# Mutating a minibinder against a DUF2513 domain-containing protein

The target, a DUF2513 domain-containing protein from Bacillota: MKLNFDRVRFLLLDIEENIPLNHFKEFNSQESEDDVYTLKKLIEAGFINATVSNFMDGNTTIYVKELTYNGHEFLNNIRNPKAVEHTKNVLKEIGSASLQIMSQVASEFMMKQLGL

The starting binder, 72 residues long: QIIDVREFGKELATEILEKLKDSESENAKKLKKLAKKILKAVDEGDPEDVFELAFEAMNEIAKVAEKEEEEQ

In silico complex, binder last:
């Protein structure tokens, strides 16, 4: 399975907007294998705070609490539509779907935009 | 689905205590002890503890279920 940048951005926005303090949102592989895969990568990258449960029937469920500090920083760098377009173009040119590359490219673009 | 951590923990702990009330197995004793800790965390208003203890209990349930499947 491959990461999709638009899906990464959507999930981070959804977590930020829709999960109140002291709540969690449940995501399961029966509803979307792609979203569960994406969330696993976001956990590995340290961008979200979540717990994973693997059930005997093959269902994987992820219980998402919040964005981490690094998750908020990454999301802020990819809010800007120009940062989104730039990052997608770079990913397409180099044939990459890596969160590390997405984060680095978006961060560098936003630093340039802000004159830093 | 958006879920309140305190409500989730309370429901899970109550279900554990009800379903295992007549069991004296070591796994049942461990789960009942976790359930009591969850209820204490709910009463003390410590949702981080509720979350952590609830998922510890869920992982323990999954281990027990996996072991029983292998023995069949």
């Amino acid at each position: 399975m491959k990461l999709n940048f638009d899906r990464v951005r959507f999930l981070l926005l959804d977590i930020e907007e829709n999960i109140p303090l002291n709540h969690f949102k449940e995501f399961n592989s029966q509803e979307s294998e792609d979203d569960v895969y994406t969330l696993k990568k976001l956990i590995e990258a340290g961008f979200i705070n979540a717990t994973v449960s693997n059930f005997m029937d093959g269902n994987t469920t992820i219980y998402v609490k919040e964005l981490t500090y690094n998750g908020h920083e990454f999301l802020n760098n990819i809010r800007n539509p120009k940062a989104v377009e730039h990052t997608k173009n770079v990913l397409k040119e180099i044939g990459s779907a890596s969160l590390q590359i997405m984060s680095q490219v978006a961060s560098e673009f936003m630093m340039k935009q802000l004159g830093l | 689905q958006i879920i309140d951590v305190r409500e989730f923990g309370k429901e899970l702990a109550t279900e554990i205590l009800e379903k295992l009330k007549d069991s004296e197995s070591e796994n049942a004793k461990k789960l009942k002890k976790l359930a009591k800790k969850i209820l204490k965390a709910v009463d003390e208003g410590d949702p981080e503890d509720v979350f952590e203890l609830a998922f510890e209990a869920m992982n323990e349930i999954a281990k027990v279920a996996e072991k029983e499947e292998e023995e069949q």

The site centered on target strands bearing His23, Phe24, Lys25, Glu26, Thr51, Tyr63 and Lys65, flanked by loop residues Asn22 and Met56. The binder's N-terminal segment ran alongside the target's strand, with Gln1, Ile3 and Val5 forming backbone hydrogen bonds to target Glu26, Phe24 and Asn22, respectively. Binder Phe8, in the first helix, lay against target Phe24, while the third helix stretched from target Asn22 to Met56.

All structures and effects on binding described here came from computational prediction, not from experiment. Each mutant was made from, and compared with, the best design so far, called the reference.

## Isoleucine 2 to glutamine, glutamate 69 to isoleucine

Mutating isoleucine 2 to glutamine and glutamate 69 to isoleucine was expected to reduce affinity. Binder Ile2 had rested against target His23 and Lys25, and binder Glu69 against target Met56. The mutant could not be placed reliably, so its contacts were unknown. Glutamine may have covered the strand less well than a hydrophobic side chain, but either mutation could have been responsible.

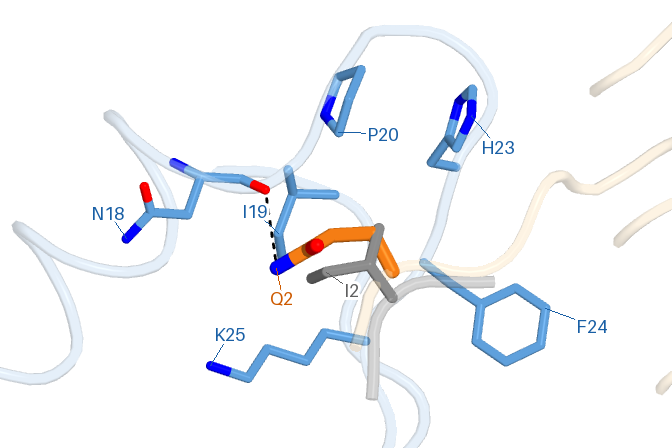
Binder isoleucine 2 to glutamine near target His23 and Lys25, with the old side chain in gray, the new one in orange and target residues in blue. The close-ups each come from a single predicted structure, whose polar contacts are dashed; the discussion ignores those that don't recur across predictions.

## Phenylalanine 55 to alanine, glutamate 69 to alanine

With phenylalanine 55 and glutamate 69 both mutated to alanine, predicted affinity held steady. Binder Ala55 still touched target Thr51 but no longer reached Tyr63, and binder Ala69 stayed against target Met56. A hydrogen bond appeared between binder Asn59 and target Ser53. Neither large side chain seemed essential, although the new bond may have offset a loss.

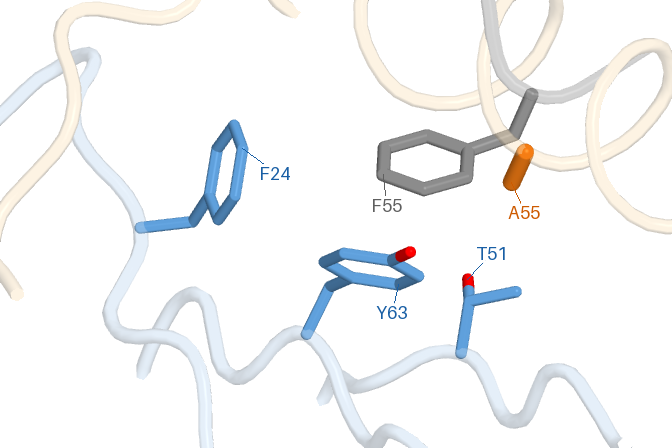
Binder phenylalanine 55 to alanine, with target Phe24, Thr51 and Tyr63.

## Isoleucine 2 to tryptophan, isoleucine 3 to leucine

The mutant combining isoleucine 2 to tryptophan with isoleucine 3 to leucine ranked far lower. Binder Ile2 had met target His23 and Lys25, and binder Ile3 target Phe24 and Glu26; now no dependable binding mode emerged. Side chains branched at the beta carbon favor extended strands, and losing both isoleucines at once may have weakened the pairing.

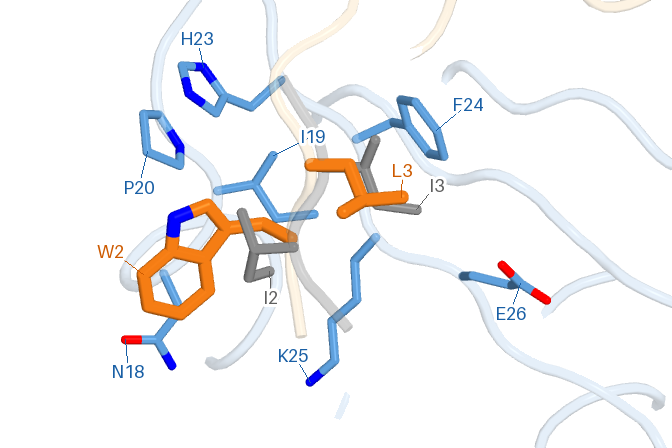
Binder isoleucine 2 to tryptophan and isoleucine 3 to leucine, beside target His23 through Glu26.

## Isoleucine 3 to methionine, aspartate 4 to serine

Isoleucine 3 to methionine, together with aspartate 4 to serine, left the rank about the same. Binder Met3 kept the backbone bond and side-chain contact with target Phe24 but lost Glu26, while binder Ser4 took over against target His23. Binder Val5, Glu48 and Met58 lost their contacts with target Phe24, Lys65 and Tyr63, respectively. The surviving strand pairing may explain why this cost so little.

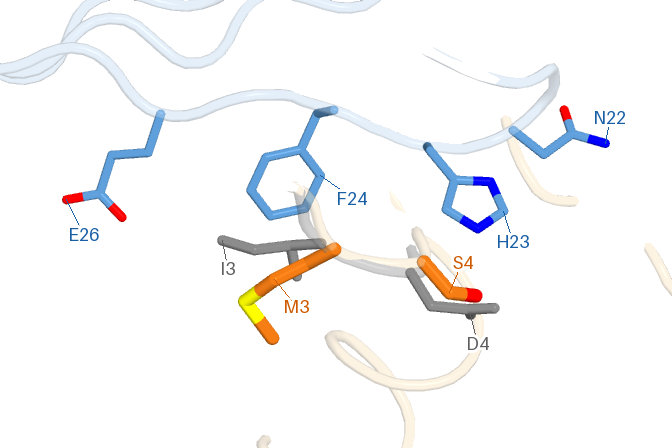
Binder isoleucine 3 to methionine and aspartate 4 to serine, with target Asn22, His23, Phe24 and Glu26.

## Isoleucine 3 to methionine, glutamate 48 to aspartate

Pairing isoleucine 3 to methionine with glutamate 48 to aspartate was expected to have little effect on affinity. Binder Met3 again held target Phe24 and gave up Glu26. Though shorter than glutamate, binder Asp48 preserved the salt bridge to target Lys65, and binder Asn59 bonded to target Ser53. Both mutations conserved the chemistry of their positions, which probably made them tolerable.

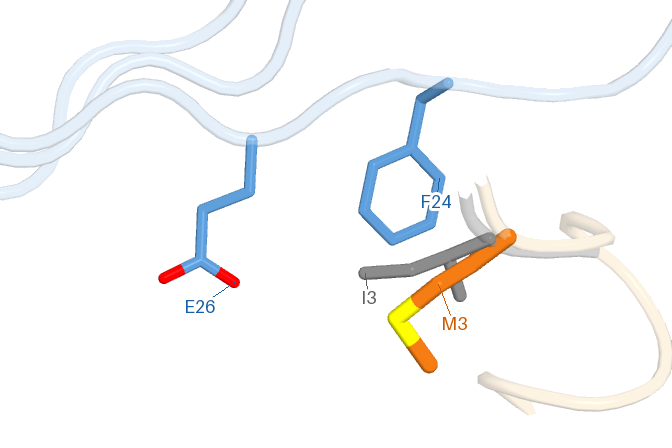
Binder isoleucine 3 to methionine, with target Phe24 and Glu26.

## Isoleucine 2 to proline, phenylalanine 55 to leucine

A mutant carrying isoleucine 2 to proline and phenylalanine 55 to leucine was level with the reference by the score. Binder Pro2 kept target His23 and exchanged Lys25 for Pro20, while binder Leu55 covered target Thr51 and Tyr63 as the ring had. Binder Gln1 lost its backbone bond to target Glu26, and binder Met58 and Glu69 lost their target contacts. The tip of the strand thus appeared adaptable.

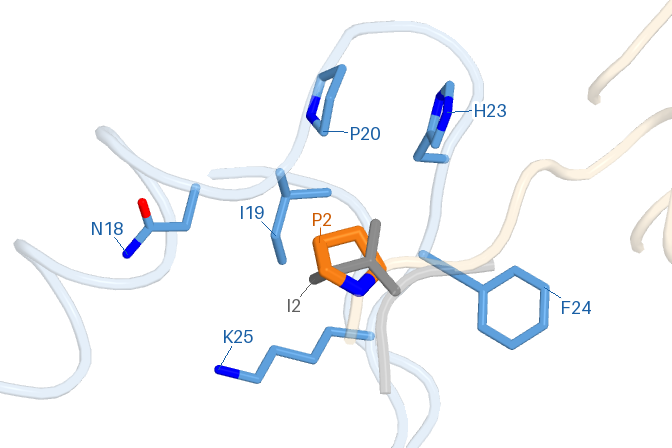
Binder isoleucine 2 to proline, near target Pro20, His23 and Lys25.

## Alanine 62 to aspartate

Predicted affinity scarcely moved when alanine 62 was mutated to aspartate. Binder Ala62 had made no consistent contact, and the aspartate only grazed target Ser53. A carboxylate at the rim of an interface can remain solvated, which may be why it neither helped nor hurt.

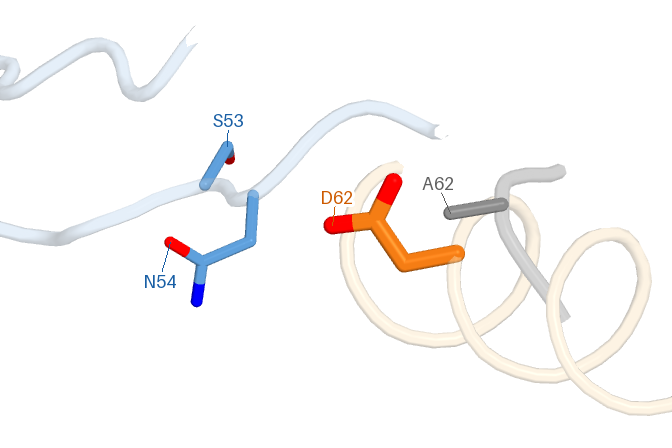
Binder alanine 62 to aspartate, with target Ser53 and Asn54.

## Glutamate 48 to aspartate, phenylalanine 55 to tyrosine

Predicted affinity fell with glutamate 48 to aspartate and phenylalanine 55 to tyrosine. The binder's position became uncertain, so its former contacts with target Lys65, Thr51 and Tyr63 could not be assessed. Because binder Asp48 had been tolerated in another pairing, tyrosine was the likelier cause. Its hydroxyl may have been hard to accommodate where nonpolar side chains had fitted.

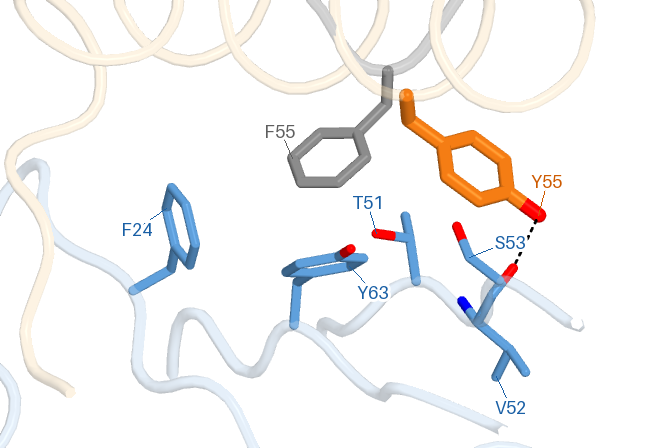
Binder phenylalanine 55 to tyrosine, with target Phe24, Thr51, Ser53 and Tyr63.

## Isoleucine 2 to tyrosine, valine 5 to methionine

Mutating isoleucine 2 to tyrosine and valine 5 to methionine gave a similar rank to the reference. Binder Tyr2 left target His23 and spread over Asn18, Ile19, Pro20 and Lys25, showing that a large ring could fit here. Binder Met5 kept its backbone bond to target Asn22 but traded Phe24 for Lys65. The loss of binder Gln1's backbone bond and binder Glu69's contact may have canceled any gain.

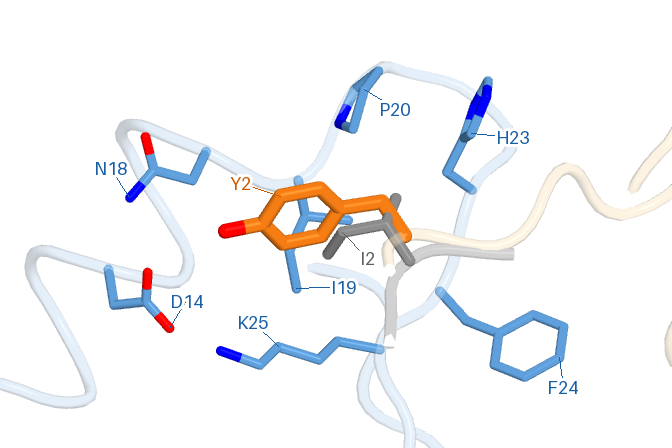
Binder isoleucine 2 to tyrosine, near target Asn18, Ile19, Pro20 and Lys25.

## Phenylalanine 8 to leucine, glutamate 69 to lysine

The combination of phenylalanine 8 to leucine and glutamate 69 to lysine was markedly inferior by the score. No trustworthy complex was obtained. Binder Phe8 had lain against target Phe24, and leucine may have been a poor substitute for that aromatic contact. The charge reversal beside target Met56 could also have contributed.

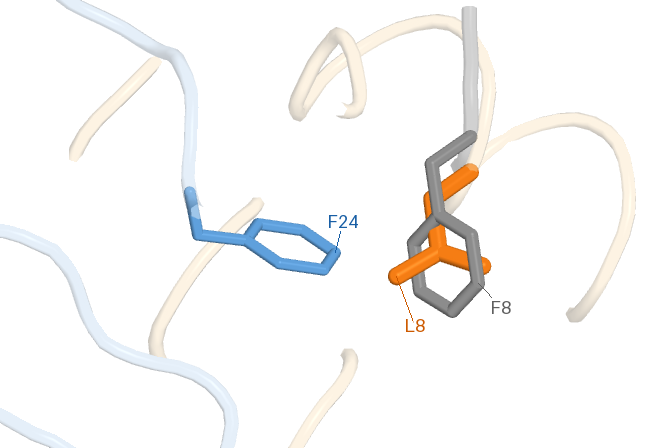
Binder phenylalanine 8 to leucine, with target Phe24.

## Isoleucine 2 to arginine, aspartate 4 to valine

Isoleucine 2 to arginine with aspartate 4 to valine was expected to reduce affinity sharply. Both binder residues had touched target His23, but the mutant's placement was too doubtful to read. Adding a positive charge and removing a negative one near target His23 and Lys25 may have been unfavorable, though the two effects were not separated.

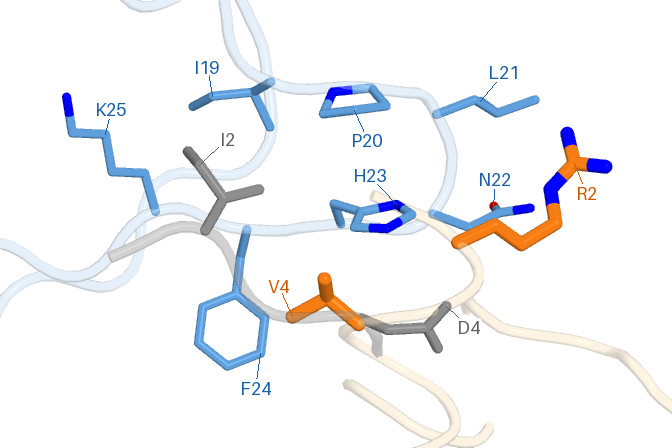
Binder isoleucine 2 to arginine and aspartate 4 to valine, superimposed on the reference's pose near target Asn22, His23 and Lys25.

## Proline 47 to asparagine, alanine 62 to aspartate

Predicted affinity rose when proline 47 to asparagine was combined with alanine 62 to aspartate. Binder Asn47 lay against target Asn22 as proline had, binder Asp62 brushed target Ser53 and Asn54, and binder Phe55 gained contact with target Phe24. Since Asp62 alone had been neutral, the gain pointed to position 47 or to the pair together. Removing the rigid proline may have let the third helix settle differently. Both mutations entered the new reference.

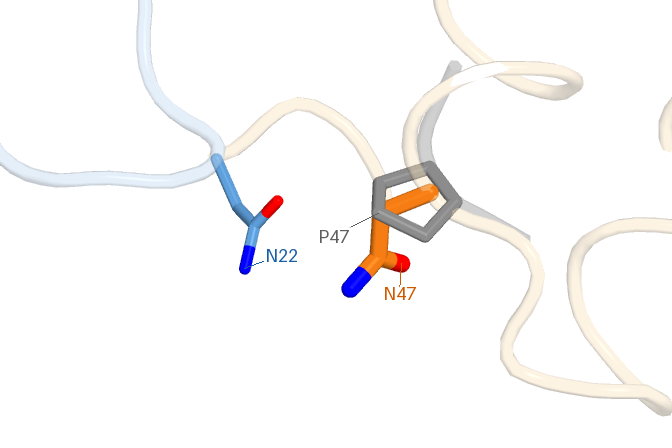
Binder proline 47 to asparagine, with target Asn22.

## Asparagine 47 to alanine

Mutating asparagine 47 to alanine made little difference to the rank. Binder Ala47 still met target Asn22, although binder Phe55 lost target Phe24. This suggested that the preceding gain owed more to proline's removal than to the amide or to that ring contact. The reference kept Asn47.

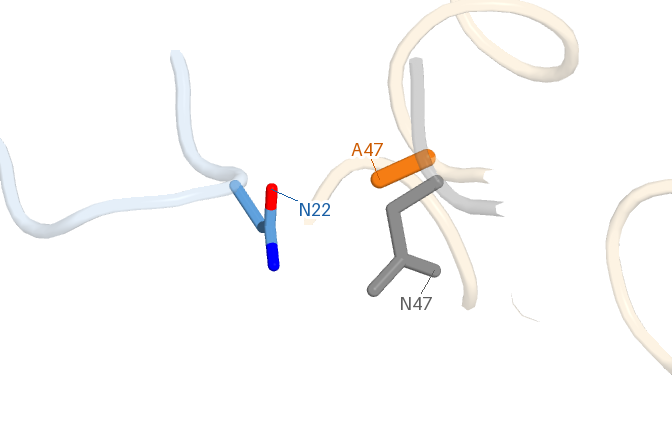
Binder asparagine 47 to alanine, with target Asn22.

## Phenylalanine 55 to valine

Phenylalanine 55 to valine was expected to enhance affinity. Binder Val55 kept only target Tyr63, relinquishing Phe24 and Thr51, but binder Phe51 now reached target Thr51 and Tyr63. Binder Asn59 bonded to target Ser53, while binder Ile3 and Glu69 lost target Glu26 and Met56, respectively.

The smaller side chain may have made room for the neighboring ring. Size alone was not a full explanation, since alanine and leucine had brought no gain, albeit in double mutants of the starting design. Val55 was carried forward.

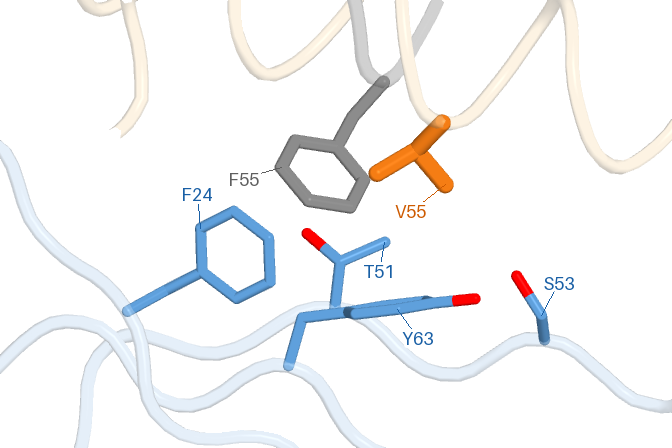
Binder phenylalanine 55 to valine, with target Phe24, Thr51, Ser53 and Tyr63.

## Phenylalanine 51 to tyrosine

The phenylalanine 51 to tyrosine mutant ranked lower. Binder Tyr51 stayed against target Phe24 and Lys65, but hydrogen bonds to target Thr51 and the Tyr63 backbone replaced the nonpolar contacts with those residues. Binder Val55 gained target Thr51, whereas binder Asp62 lost the contact and hydrogen bond it had by then formed with target Met56. The new bonds may not have repaid the cost of burying a hydroxyl and disturbing the helix.

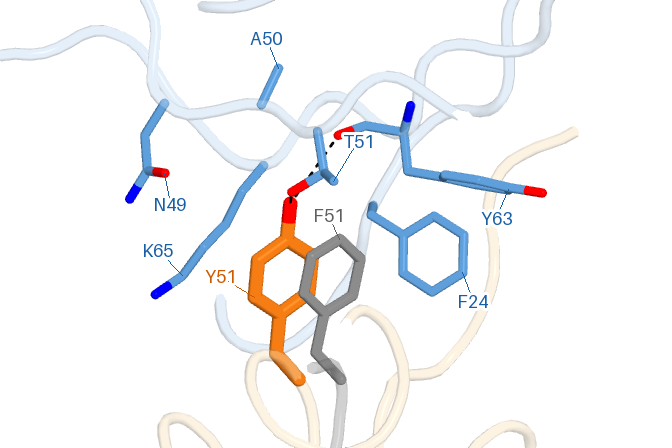
Binder phenylalanine 51 to tyrosine, with target Phe24, Thr51, Tyr63 and Lys65.

## Glutamate 66 to methionine

With glutamate 66 mutated to methionine, predicted affinity was essentially unchanged. Either binder side chain leaned against target Met56. Glutamate's methylene groups probably supplied enough nonpolar surface already, and Glu66 remained in the reference.

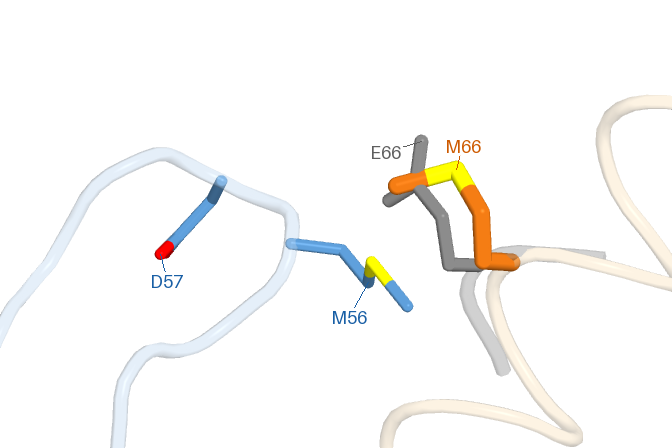
Binder glutamate 66 to methionine, with target Met56 and Asp57.

## Isoleucine 2 to valine, methionine 58 to arginine

The mutant with isoleucine 2 to valine and methionine 58 to arginine was far superior by the score. Binder Val2, still beta-branched, preserved the contacts with target His23 and Lys25. Binder Met58 had by then only skimmed target Phe55, whereas Arg58 formed a salt bridge with target Glu26 and both lay against and hydrogen-bonded to target Tyr63. These contacts made arginine the more plausible source of the gain, though neither mutation was tested alone. Both were retained.

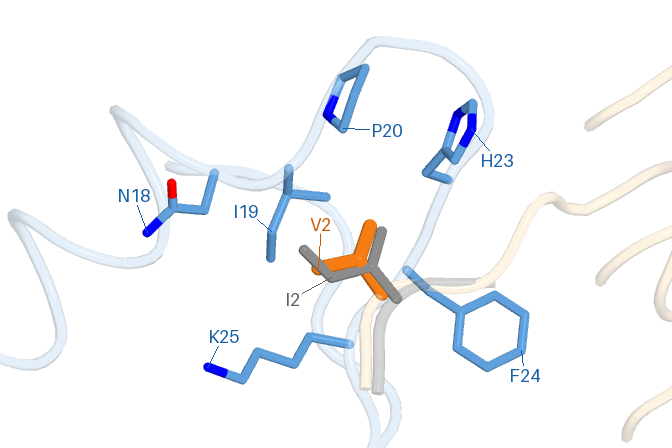
Binder isoleucine 2 to valine, near target His23, Phe24 and Lys25.

## The resulting design

This last mutant was the best overall, ranking far above the start with a confidently predicted interface. It differed from the starting binder at Val2, Asn47, Val55, Arg58 and Asp62.

Its sequence: QVIDVREFGKELATEILEKLKDSESENAKKLKKLAKKILKAVDEGDNEDVFELAVEARNEIDKVAEKEEEEQ

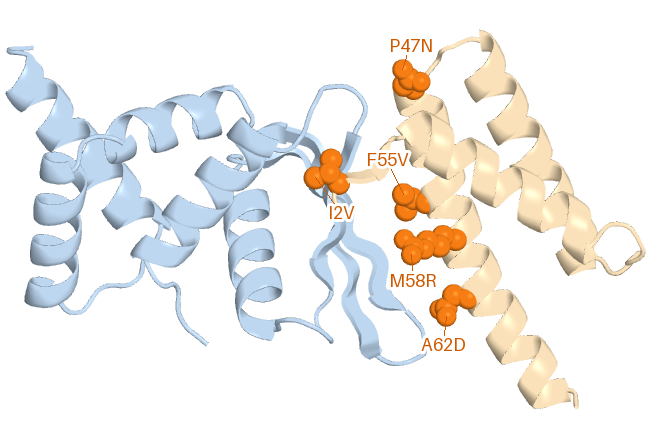
The whole final complex, with the target in pale blue, the binder in pale orange and side chains that differ from the start as orange spheres.

## What the predictions favored

The predictions favored a binder strand paired with the target backbone from Asn22 to Glu26, with compact hydrophobic side chains at binder positions 2, 3 and 5. Target Phe24 was surrounded by binder Ile3, Val5, Phe8 and Phe51. Across target Thr51 and Tyr63, the preferred arrangement was phenylalanine at binder position 51 beside a small valine at 55.

Polar groups suited the margins. Binder Arg58 linked target Glu26 and Tyr63, while binder Asn47, Asn59 and Asp62 hydrogen-bonded to target Asn22, Ser53 and the Met56 backbone, respectively. Binder position 47 accepted asparagine or alanine, and position 66 glutamate or methionine.

The predictions argued against tyrosine at binder position 51 and, less directly, against tyrosine at 55 and proline at 47. Glutamine, tryptophan or arginine at binder position 2, leucine at 3 or 8, valine at 4, and isoleucine or lysine at 69 also warranted caution, although each was seen only in a lower-ranked double mutant.